The nanobody covers a compact patch on EPIC2B, a cystatin-like cysteine protease inhibitor from Peronosporaceae, where a loop runs into a helix beside a β-strand. The patch offers a proline ring, a few other nonpolar surfaces and some exposed backbone, with charged side chains around them. Every structure here is modelled, and every gain, loss or lack of change is a computed estimate rather than a measurement.

Target sequence: MSFLRPTLALLAVTALVTTSAQLNGYSKKEVTPEDTELLQKAQSNVSAYNSDVTSRICYLKVDSLETQVVSGENYKFHVSGCSVNSDKELGGCANQNCESSKYDIVIYSQSWTNTLKVTSITPAN

Starting nanobody: QLQLVESGGGLVQAGGSMRLSCAASRNSGVEYEGWHRQAPGKQRELVAKISDSGTDYADSVKGRFTISRDNTKNTVYLQMNSLKVEDTAVYYCAARETETNMYYWGQGTQVTVSS

A model of the two together, with the target as the first chain:
């Protein structure tokens, strides 16, 4: 009776809580000076955008960062930022009082080829 | 935007000393990381780190360099003693703006150690 229920419940609860967040191939990472520099260099530069990336935002803050090892590295920045109307407004927001929303910015980096691409900018929750 | 201003670099003979300073544009919401350097043809590397839990140094500078903080002036210093030609680099400070969780670099200050 109690032997089977405690064991199964403990495993099921811990496994279910953690599995979906960690199975996407991304790992949480603390932001470093190099990560901030990477974000600014890529996201402020429309030439780094893949052609299908049409969202234009500026960011007010980096809420969190995840990375995924591929042939290179994907950086997923979870940011609070604002929609902008001009490529000159990309990067950190000049207007700190804009109405912010959550966005995910994905940047692909491959350092040995000097590749830096903005591959996705999507609304988030 | 958080701004950082480095000063104190220049030319010095090997075996000499130099002190670098890094001043932030505001007193609160700033968390200094420390000092980095970039030598010609090399990647930027951490030199000295400072936090509430203490200090840490790259092996190549231990015993020669000292990082310190003046909280009243919101300024971080790097005292560099027994300088070597290998210490020649552009030195940058870095700090995090806590509200935005973004790091900022200073403009860099050149340190040149002549033999």
């Amino acid at each position: 009776m109690s032997f089977l229920r405690p064991t199964l419940a403990l495993l099921a609860v811990t496994a279910l809580v953690t599995t979906s967040a960690q199975l996407n191939g991304y790992s949480k990472k603390e932001v470093t000076p190099e990560d901030t520099e990477l974000l600014q260099k890529a996201q402020s530069n429309v030439s780094a955008y893949n052609s299908d990336v049409t969202s234009r935002i500026c960011y007010l803050k980096v809420d969190s960062l995840e990375t995924q090892v591929v042939s290179g590295e994907n950086y997923k920045f979870h940011v609070s930022g604002c929609s902008v109307n001009s490529d000159k407004e990309l990067g950190g927001c000049a207007n700190q009082n804009c109405e912010s929303s959550k966005y995910d910015i994905v940047i692909y980096s491959q350092s040995w080829t000097n590749t830096l691409k903005v591959t996705s900018i999507t609304p988030a929750n | 935007q958080l701004q950082l201003v480095e000063s104190g670099g220049g030319l010095v003979q090997a075996g000499g000393s130099m002190r670098l300073s890094c001043a932030a544009s505001r007193n609160s919401g700033v968390e200094y990381e420390g000092w980095h350097r970039q030598a010609p043809g090399k990647q930027r590397e951490l030199v000295a780190k400072i936090s509430d839990s203490g200090t840490d140094y790259a092996d190549s500078v231990k015993g020669r360099f000292t990082i310190s903080r003046d909280n009243t002036k919101n300024t971080v210093y790097l005292q560099m003693n027994s300088l070597k030609v290998e210490d020649t680099a552009v030195y940058y400070c870095a700090a995090r703006e806590t509200e935005t969780n973004m790091y900022y670099w200073g403009q860099g200050t050149q340190v040149t150690v002549s033999s």

Numbering is sequential along each chain and follows no antibody scheme. The nanobody's CDR3 loop lies across the patch, while its framework supplies Arg44, in a salt bridge with target Glu37, and Trp105, against target Pro33. Each mutant is made from and compared with the template, meaning the best design so far.

T100L replaces a CDR3 threonine that rests against target Lys61 and shares a main-chain hydrogen bond with Val62. Predicted binding is far weaker, and the complex cannot be placed reliably. Leucine has the same backbone groups, so perhaps threonine's small size or hydroxyl helps the loop sit beside the strand.

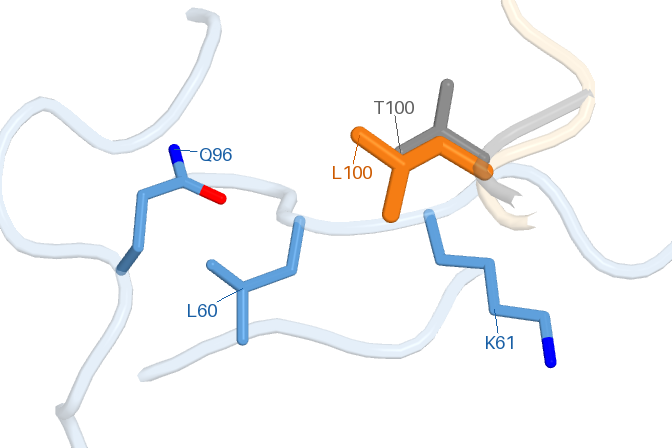
T100L near target Leu60, Lys61 and Gln96, with the old side chain in gray, the new one in orange and target residues in blue. Each close-up shows one of several predicted models, with close polar atoms joined by dashes; the text goes by what most predictions agree on, which may be fewer bonds.

T100V+Y103L changes that threonine along with CDR3 Tyr103, which lies over target Val31, Thr32 and Pro33 and hydrogen bonds through its backbone to Thr36. The result is a large predicted loss, with no trustworthy pose. Valine keeps threonine's shape without the hydroxyl, and leucine gives up a flat ring; either could be responsible.

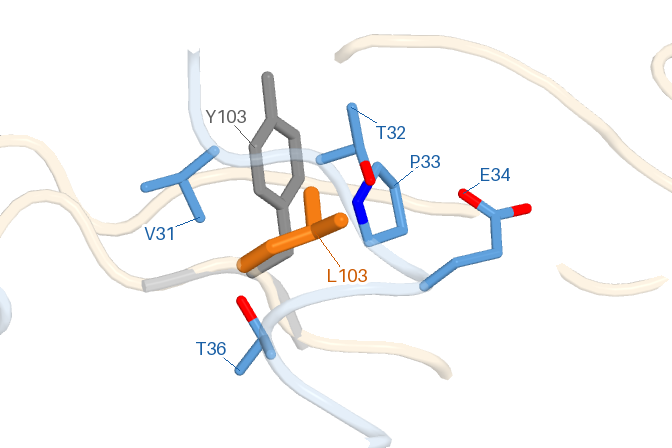
Y103L laid onto the template's pose, beside target Val31, Thr32, Pro33 and Thr36.

E33R+Y103R puts arginines at two positions that touch target Pro33, Glu33 in CDR1 and Tyr103 in CDR3. By the model, this mutant is much less likely to bind. Its contacts are uncertain, and although two long, positive side chains seem poor partners for a proline, their effects cannot be separated here.

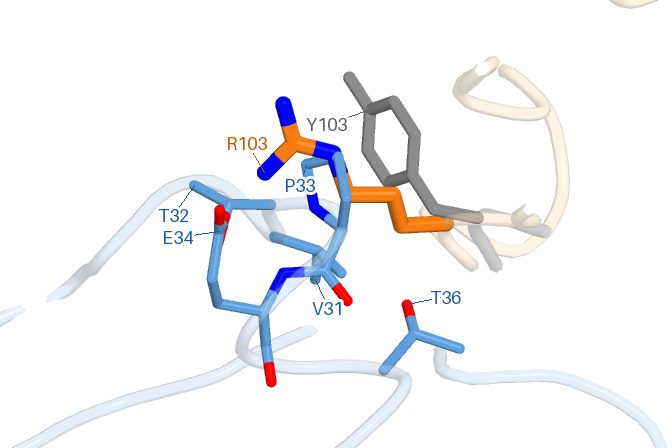
Y103R from the double mutant, overlaid on the template's pose near target Val31 to Glu34 and Thr36.

In E99Q+M102F, CDR3 Glu99, which only grazes target Lys61, loses its charge, and a ring replaces Met102, which nestles against target Thr36, Tyr59 and Val62. The pair is predicted to be strongly deleterious and yields no dependable complex. A rigid ring might fit less easily than flexible methionine, but the lost charge may also matter.

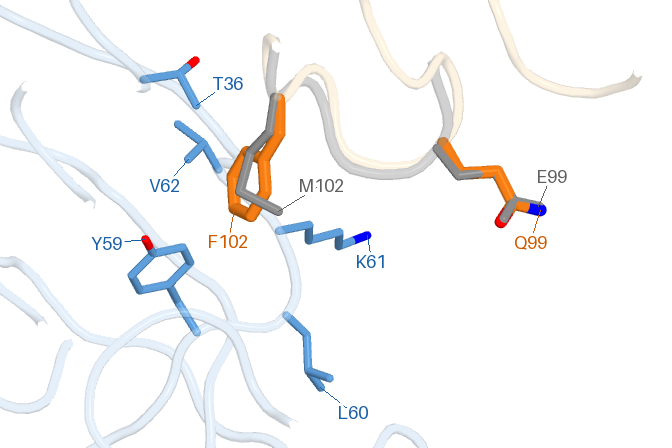
E99Q+M102F on the template's pose, with target Thr36 and Tyr59 to Val62.

E33V exchanges the CDR1 glutamate that touches target Pro33 for a small, branched hydrophobic residue. Predicted binding falls steeply, leaving no clear pose. Valine might seem a natural partner for proline, so the result suggests that this position needs polarity or charge, or tolerates branching near the backbone poorly.

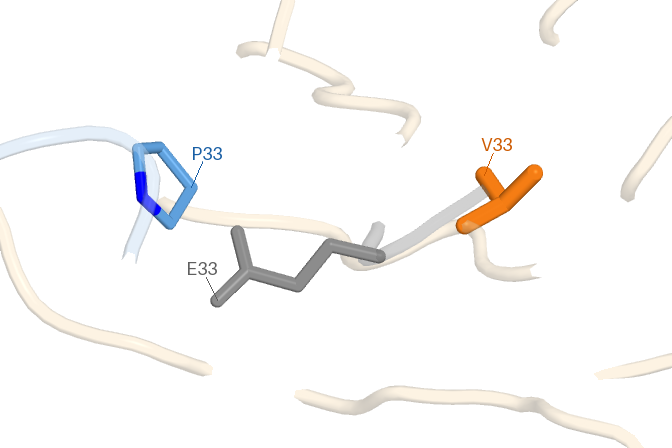
E33V in the nanobody, next to target Pro33.

M102Y places a phenol ring where the methionine meets target Thr36, Tyr59 and Val62. The predicted loss is large, and the model settles on no convincing arrangement. Methionine can bend into the space between helix and strand, whereas tyrosine is probably too broad and stiff.

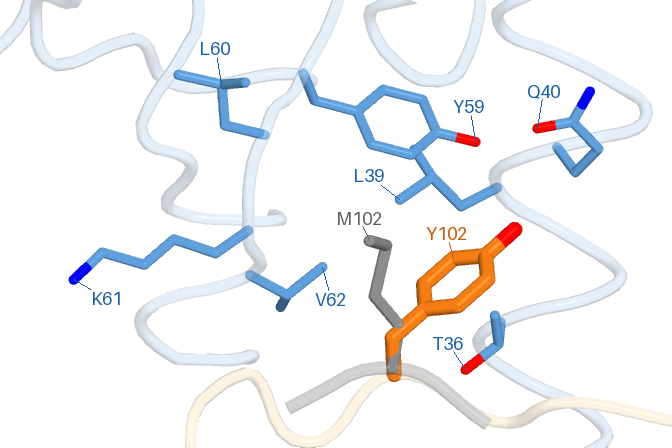
M102Y superposed on the template's pose, among target Thr36, Leu39, Tyr59 and Val62.

M102W+Y103Q enlarges the same methionine and turns its neighbour, the tyrosine over target Val31 to Pro33, into a glutamine. Predicted binding is much weaker, with no reliable contacts to inspect. Crowding by the indole and loss of the tyrosine's packing surface are both plausible causes.

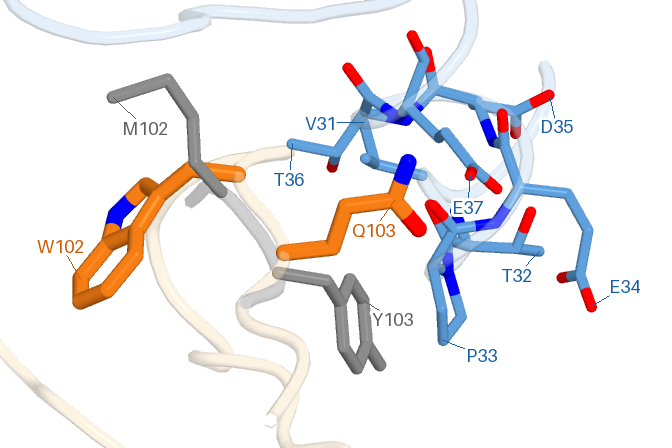
M102W+Y103Q on the template's pose, alongside target Val31 to Glu37.

Y103V substitutes a short, branched side chain for the ring covering target Val31, Thr32 and Pro33. The model finds this mutant far less likely to bind and cannot position it with confidence. Valine is nonpolar, but presumably too short to cover that stretch.

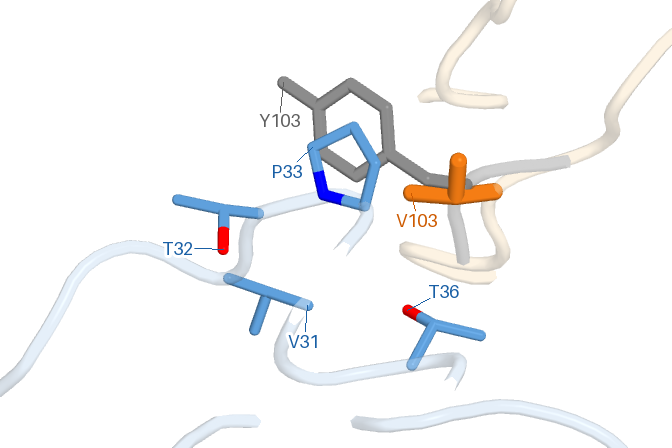
Y103V with target Val31, Thr32, Pro33 and Thr36.

N101V alters the CDR3 asparagine that contacts target Val31 and hydrogen bonds to the backbone of Val62. A large predicted loss follows, and the pose becomes uncertain. Valine's side chain cannot make that bond, so it may leave a target backbone group covered but without a partner.

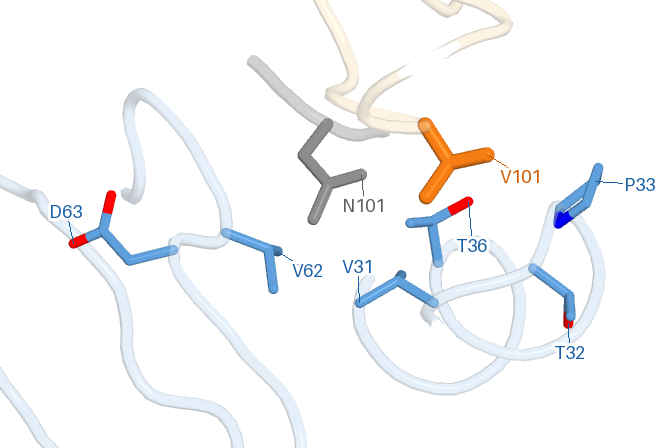
N101V near target Val31, Thr36, Val62 and Asp63.

Y103P introduces proline where the tyrosine lies along target Val31 to Pro33 and makes its backbone bond to Thr36. This is predicted to be highly deleterious, and no well-defined complex emerges. Proline removes the aromatic ring and the backbone NH while constraining the loop, any of which could explain it.

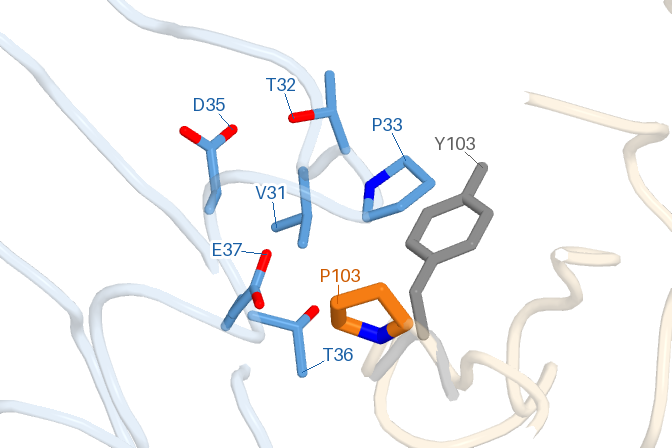
Y103P placed on the template's pose, near target Val31, Thr32, Pro33 and Thr36.

Y103R on its own replaces the ring over target Val31 to Pro33 while leaving CDR1 intact. Predicted binding is far weaker, without a credible pose. This half of the earlier arginine pair is therefore enough for a large predicted loss, probably because a flexible, charged chain suits that surface poorly.

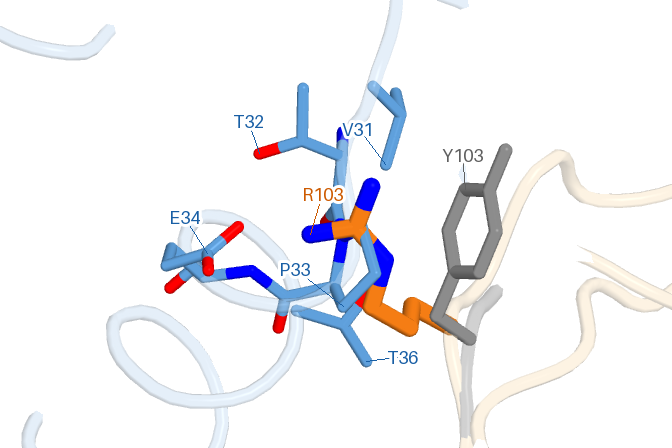
The single mutation Y103R on the template's pose, with target Val31 to Glu34 and Thr36.

Y32F takes the hydroxyl off a CDR1 tyrosine that has no persistent contact with the target. It is predicted to be beneficial, and this mutant becomes the template. Phe32 makes no lasting contact either, so the interface does not explain the gain; an effect on the nanobody's own loop packing is possible.

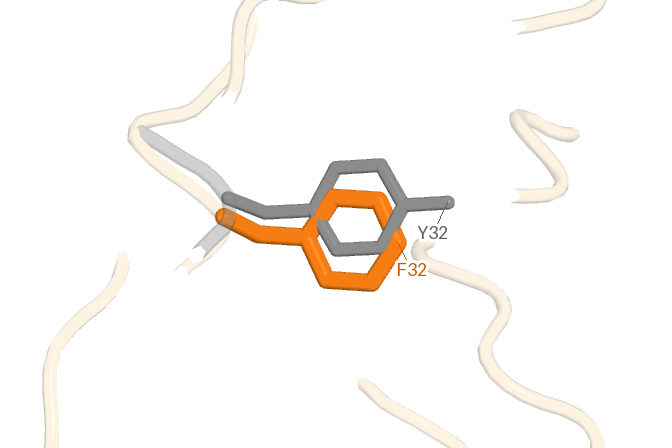
Y32F, with no target residue near enough to be drawn.

Y103F removes the hydroxyl from the CDR3 tyrosine spanning target Val31, Thr32 and Pro33. Predicted binding is stronger, and the mutation joins Y32F in the template. Phe103 touches the same residues and keeps the backbone bond to target Thr36. The ring thus appears to be the useful part, and it may be easier to bury without a polar tip.

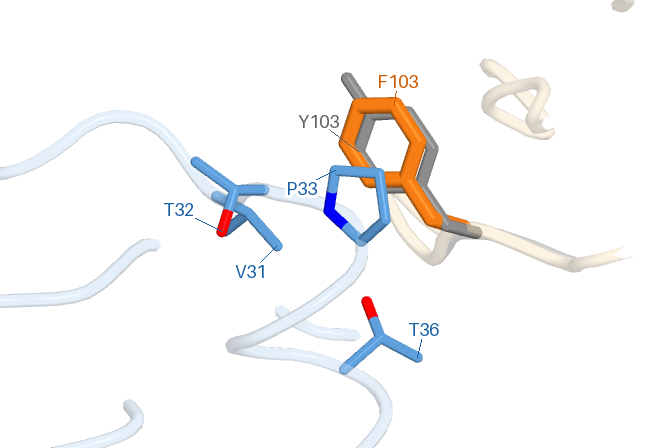
Y103F against target Val31, Thr32, Pro33 and Thr36.

E33D+M102L shortens the CDR1 acid beside target Pro33 and replaces the methionine touching target Thr36, Tyr59 and Val62. By the model, this mutant is more likely to bind, so both mutations enter the template. Asp33 still meets the proline, while Leu102 keeps Thr36 and Tyr59 but no longer packs against Val62. Both preserve the old chemical character with less flexibility, which may help, though neither can be credited alone.

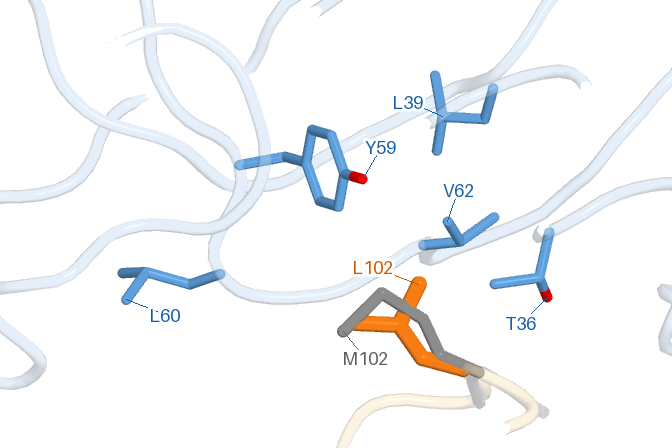
M102L among target Thr36, Leu39, Tyr59, Leu60 and Val62.

F103L trades the phenyl ring over target Val31 to Pro33 for an aliphatic side chain. It brings a large predicted loss and no secure pose. Hydrophobicity alone seems insufficient here: leucine lacks the flat aromatic face that typically packs well against proline.

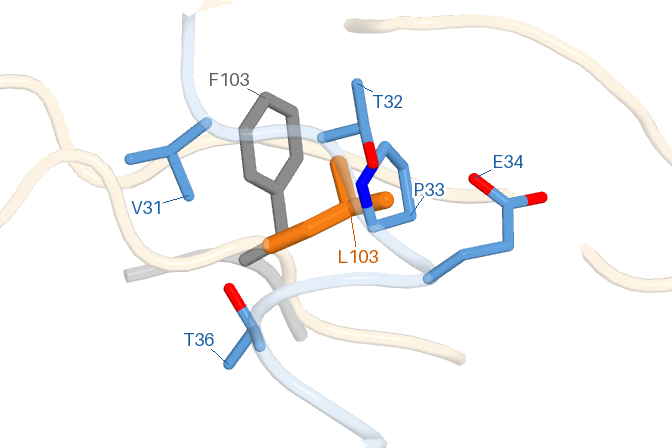
F103L overlaid on the template's pose, by target Val31 to Glu34 and Thr36.

L102A trims the leucine resting on target Thr36 and Tyr59 to a methyl group. Predicted binding weakens sharply, and the nanobody's placement is unresolved. Alanine probably leaves a gap, which, taken with M102Y, suggests a fairly narrow preference for size.

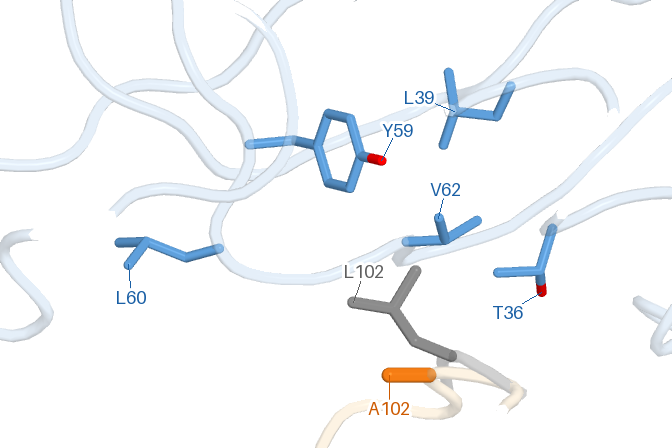
L102A on the template's pose, with target Thr36, Leu39, Tyr59 and Val62.

L102E puts a carboxylate into that same contact with target Thr36 and Tyr59. The model rates it much less likely to bind and offers no firm interface. Glutamate is close to methionine in length, so the cost of stripping water from its charge is a likelier reason than size.

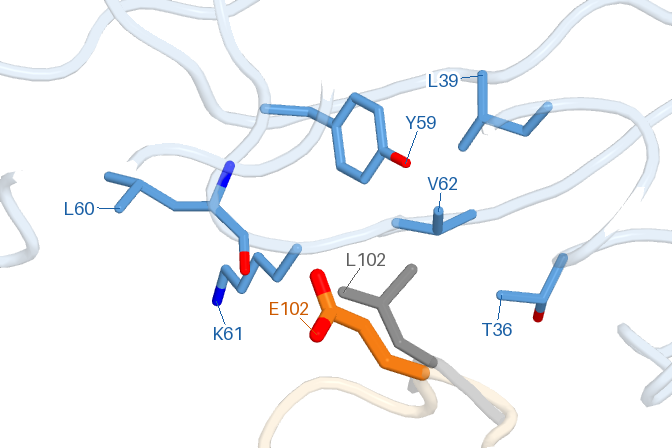
L102E superposed on the template's pose, near target Thr36, Leu39 and Tyr59 to Val62.

D33N+A94K neutralizes the CDR1 aspartate and puts lysine in place of Ala94 at the base of CDR3; both old residues touch target Pro33. The combination is predicted to be severely deleterious, with no dependable pose. Lysine may not fit where a methyl group did, or the acid may be needed, and this mutant cannot distinguish the two.

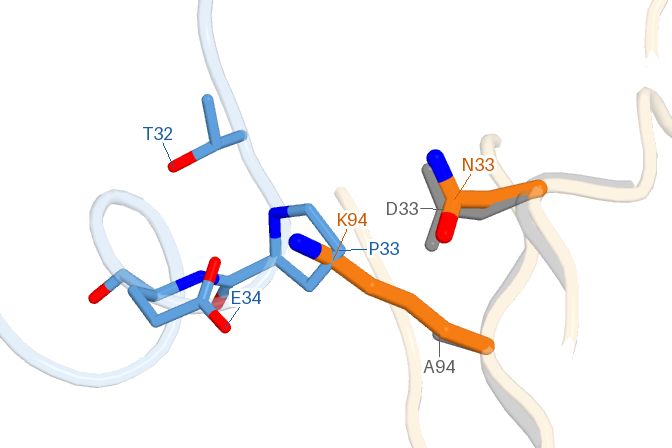
D33N+A94K laid onto the template's pose, beside target Thr32, Pro33 and Glu34.

The best design overall carries Y32F+E33D+M102L+Y103F. Its predicted binding is far stronger than that of the starting nanobody, and its interface is modelled with confidence.

Final nanobody: QLQLVESGGGLVQAGGSMRLSCAASRNSGVEFDGWHRQAPGKQRELVAKISDSGTDYADSVKGRFTISRDNTKNTVYLQMNSLKVEDTAVYYCAARETETNLFYWGQGTQVTVSS

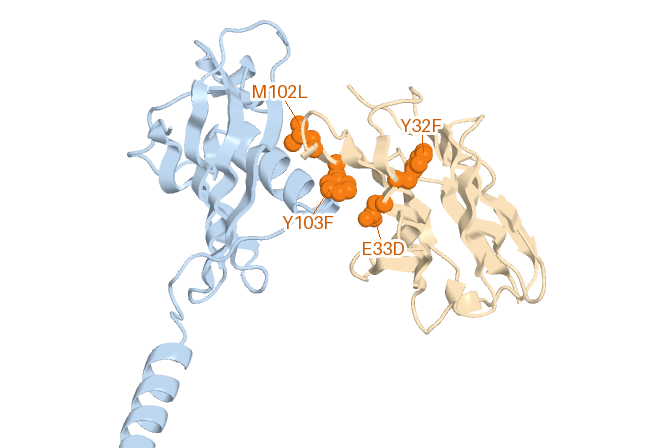
The whole final complex, with the target pale blue, the nanobody pale orange and the side chains that differ from the start as orange spheres.

The predictions favor a binder that surrounds target Pro33 and holds CDR3 against the neighbouring strand. Nanobody position 103 wants an aromatic ring over target Val31 to Pro33, with phenylalanine ahead of tyrosine, and a backbone free to bond to Thr36. Position 102 wants a medium-sized, nonaromatic hydrophobic residue, leucine or methionine, against target Thr36 and Tyr59. Thr100 and Asn101 supply hydrogen bonds to the backbone of target Val62 and are best kept. In CDR1, the favored designs have an acid at 33 and phenylalanine at 32, although the latter has no steady target contact.

Nanobody Ala94 and Trp105 complete the packing around the proline, and Arg44 pairs with target Glu37, but none was varied alone, so the case for them rests on modelled contacts. The predictions argue against aliphatic residues, proline or arginine at 103; tiny, acidic or bulky aromatic side chains at 102; leucine at 100; and valine at 33 or 101. On this patch they favor conservative changes that preserve each position's shape and chemistry.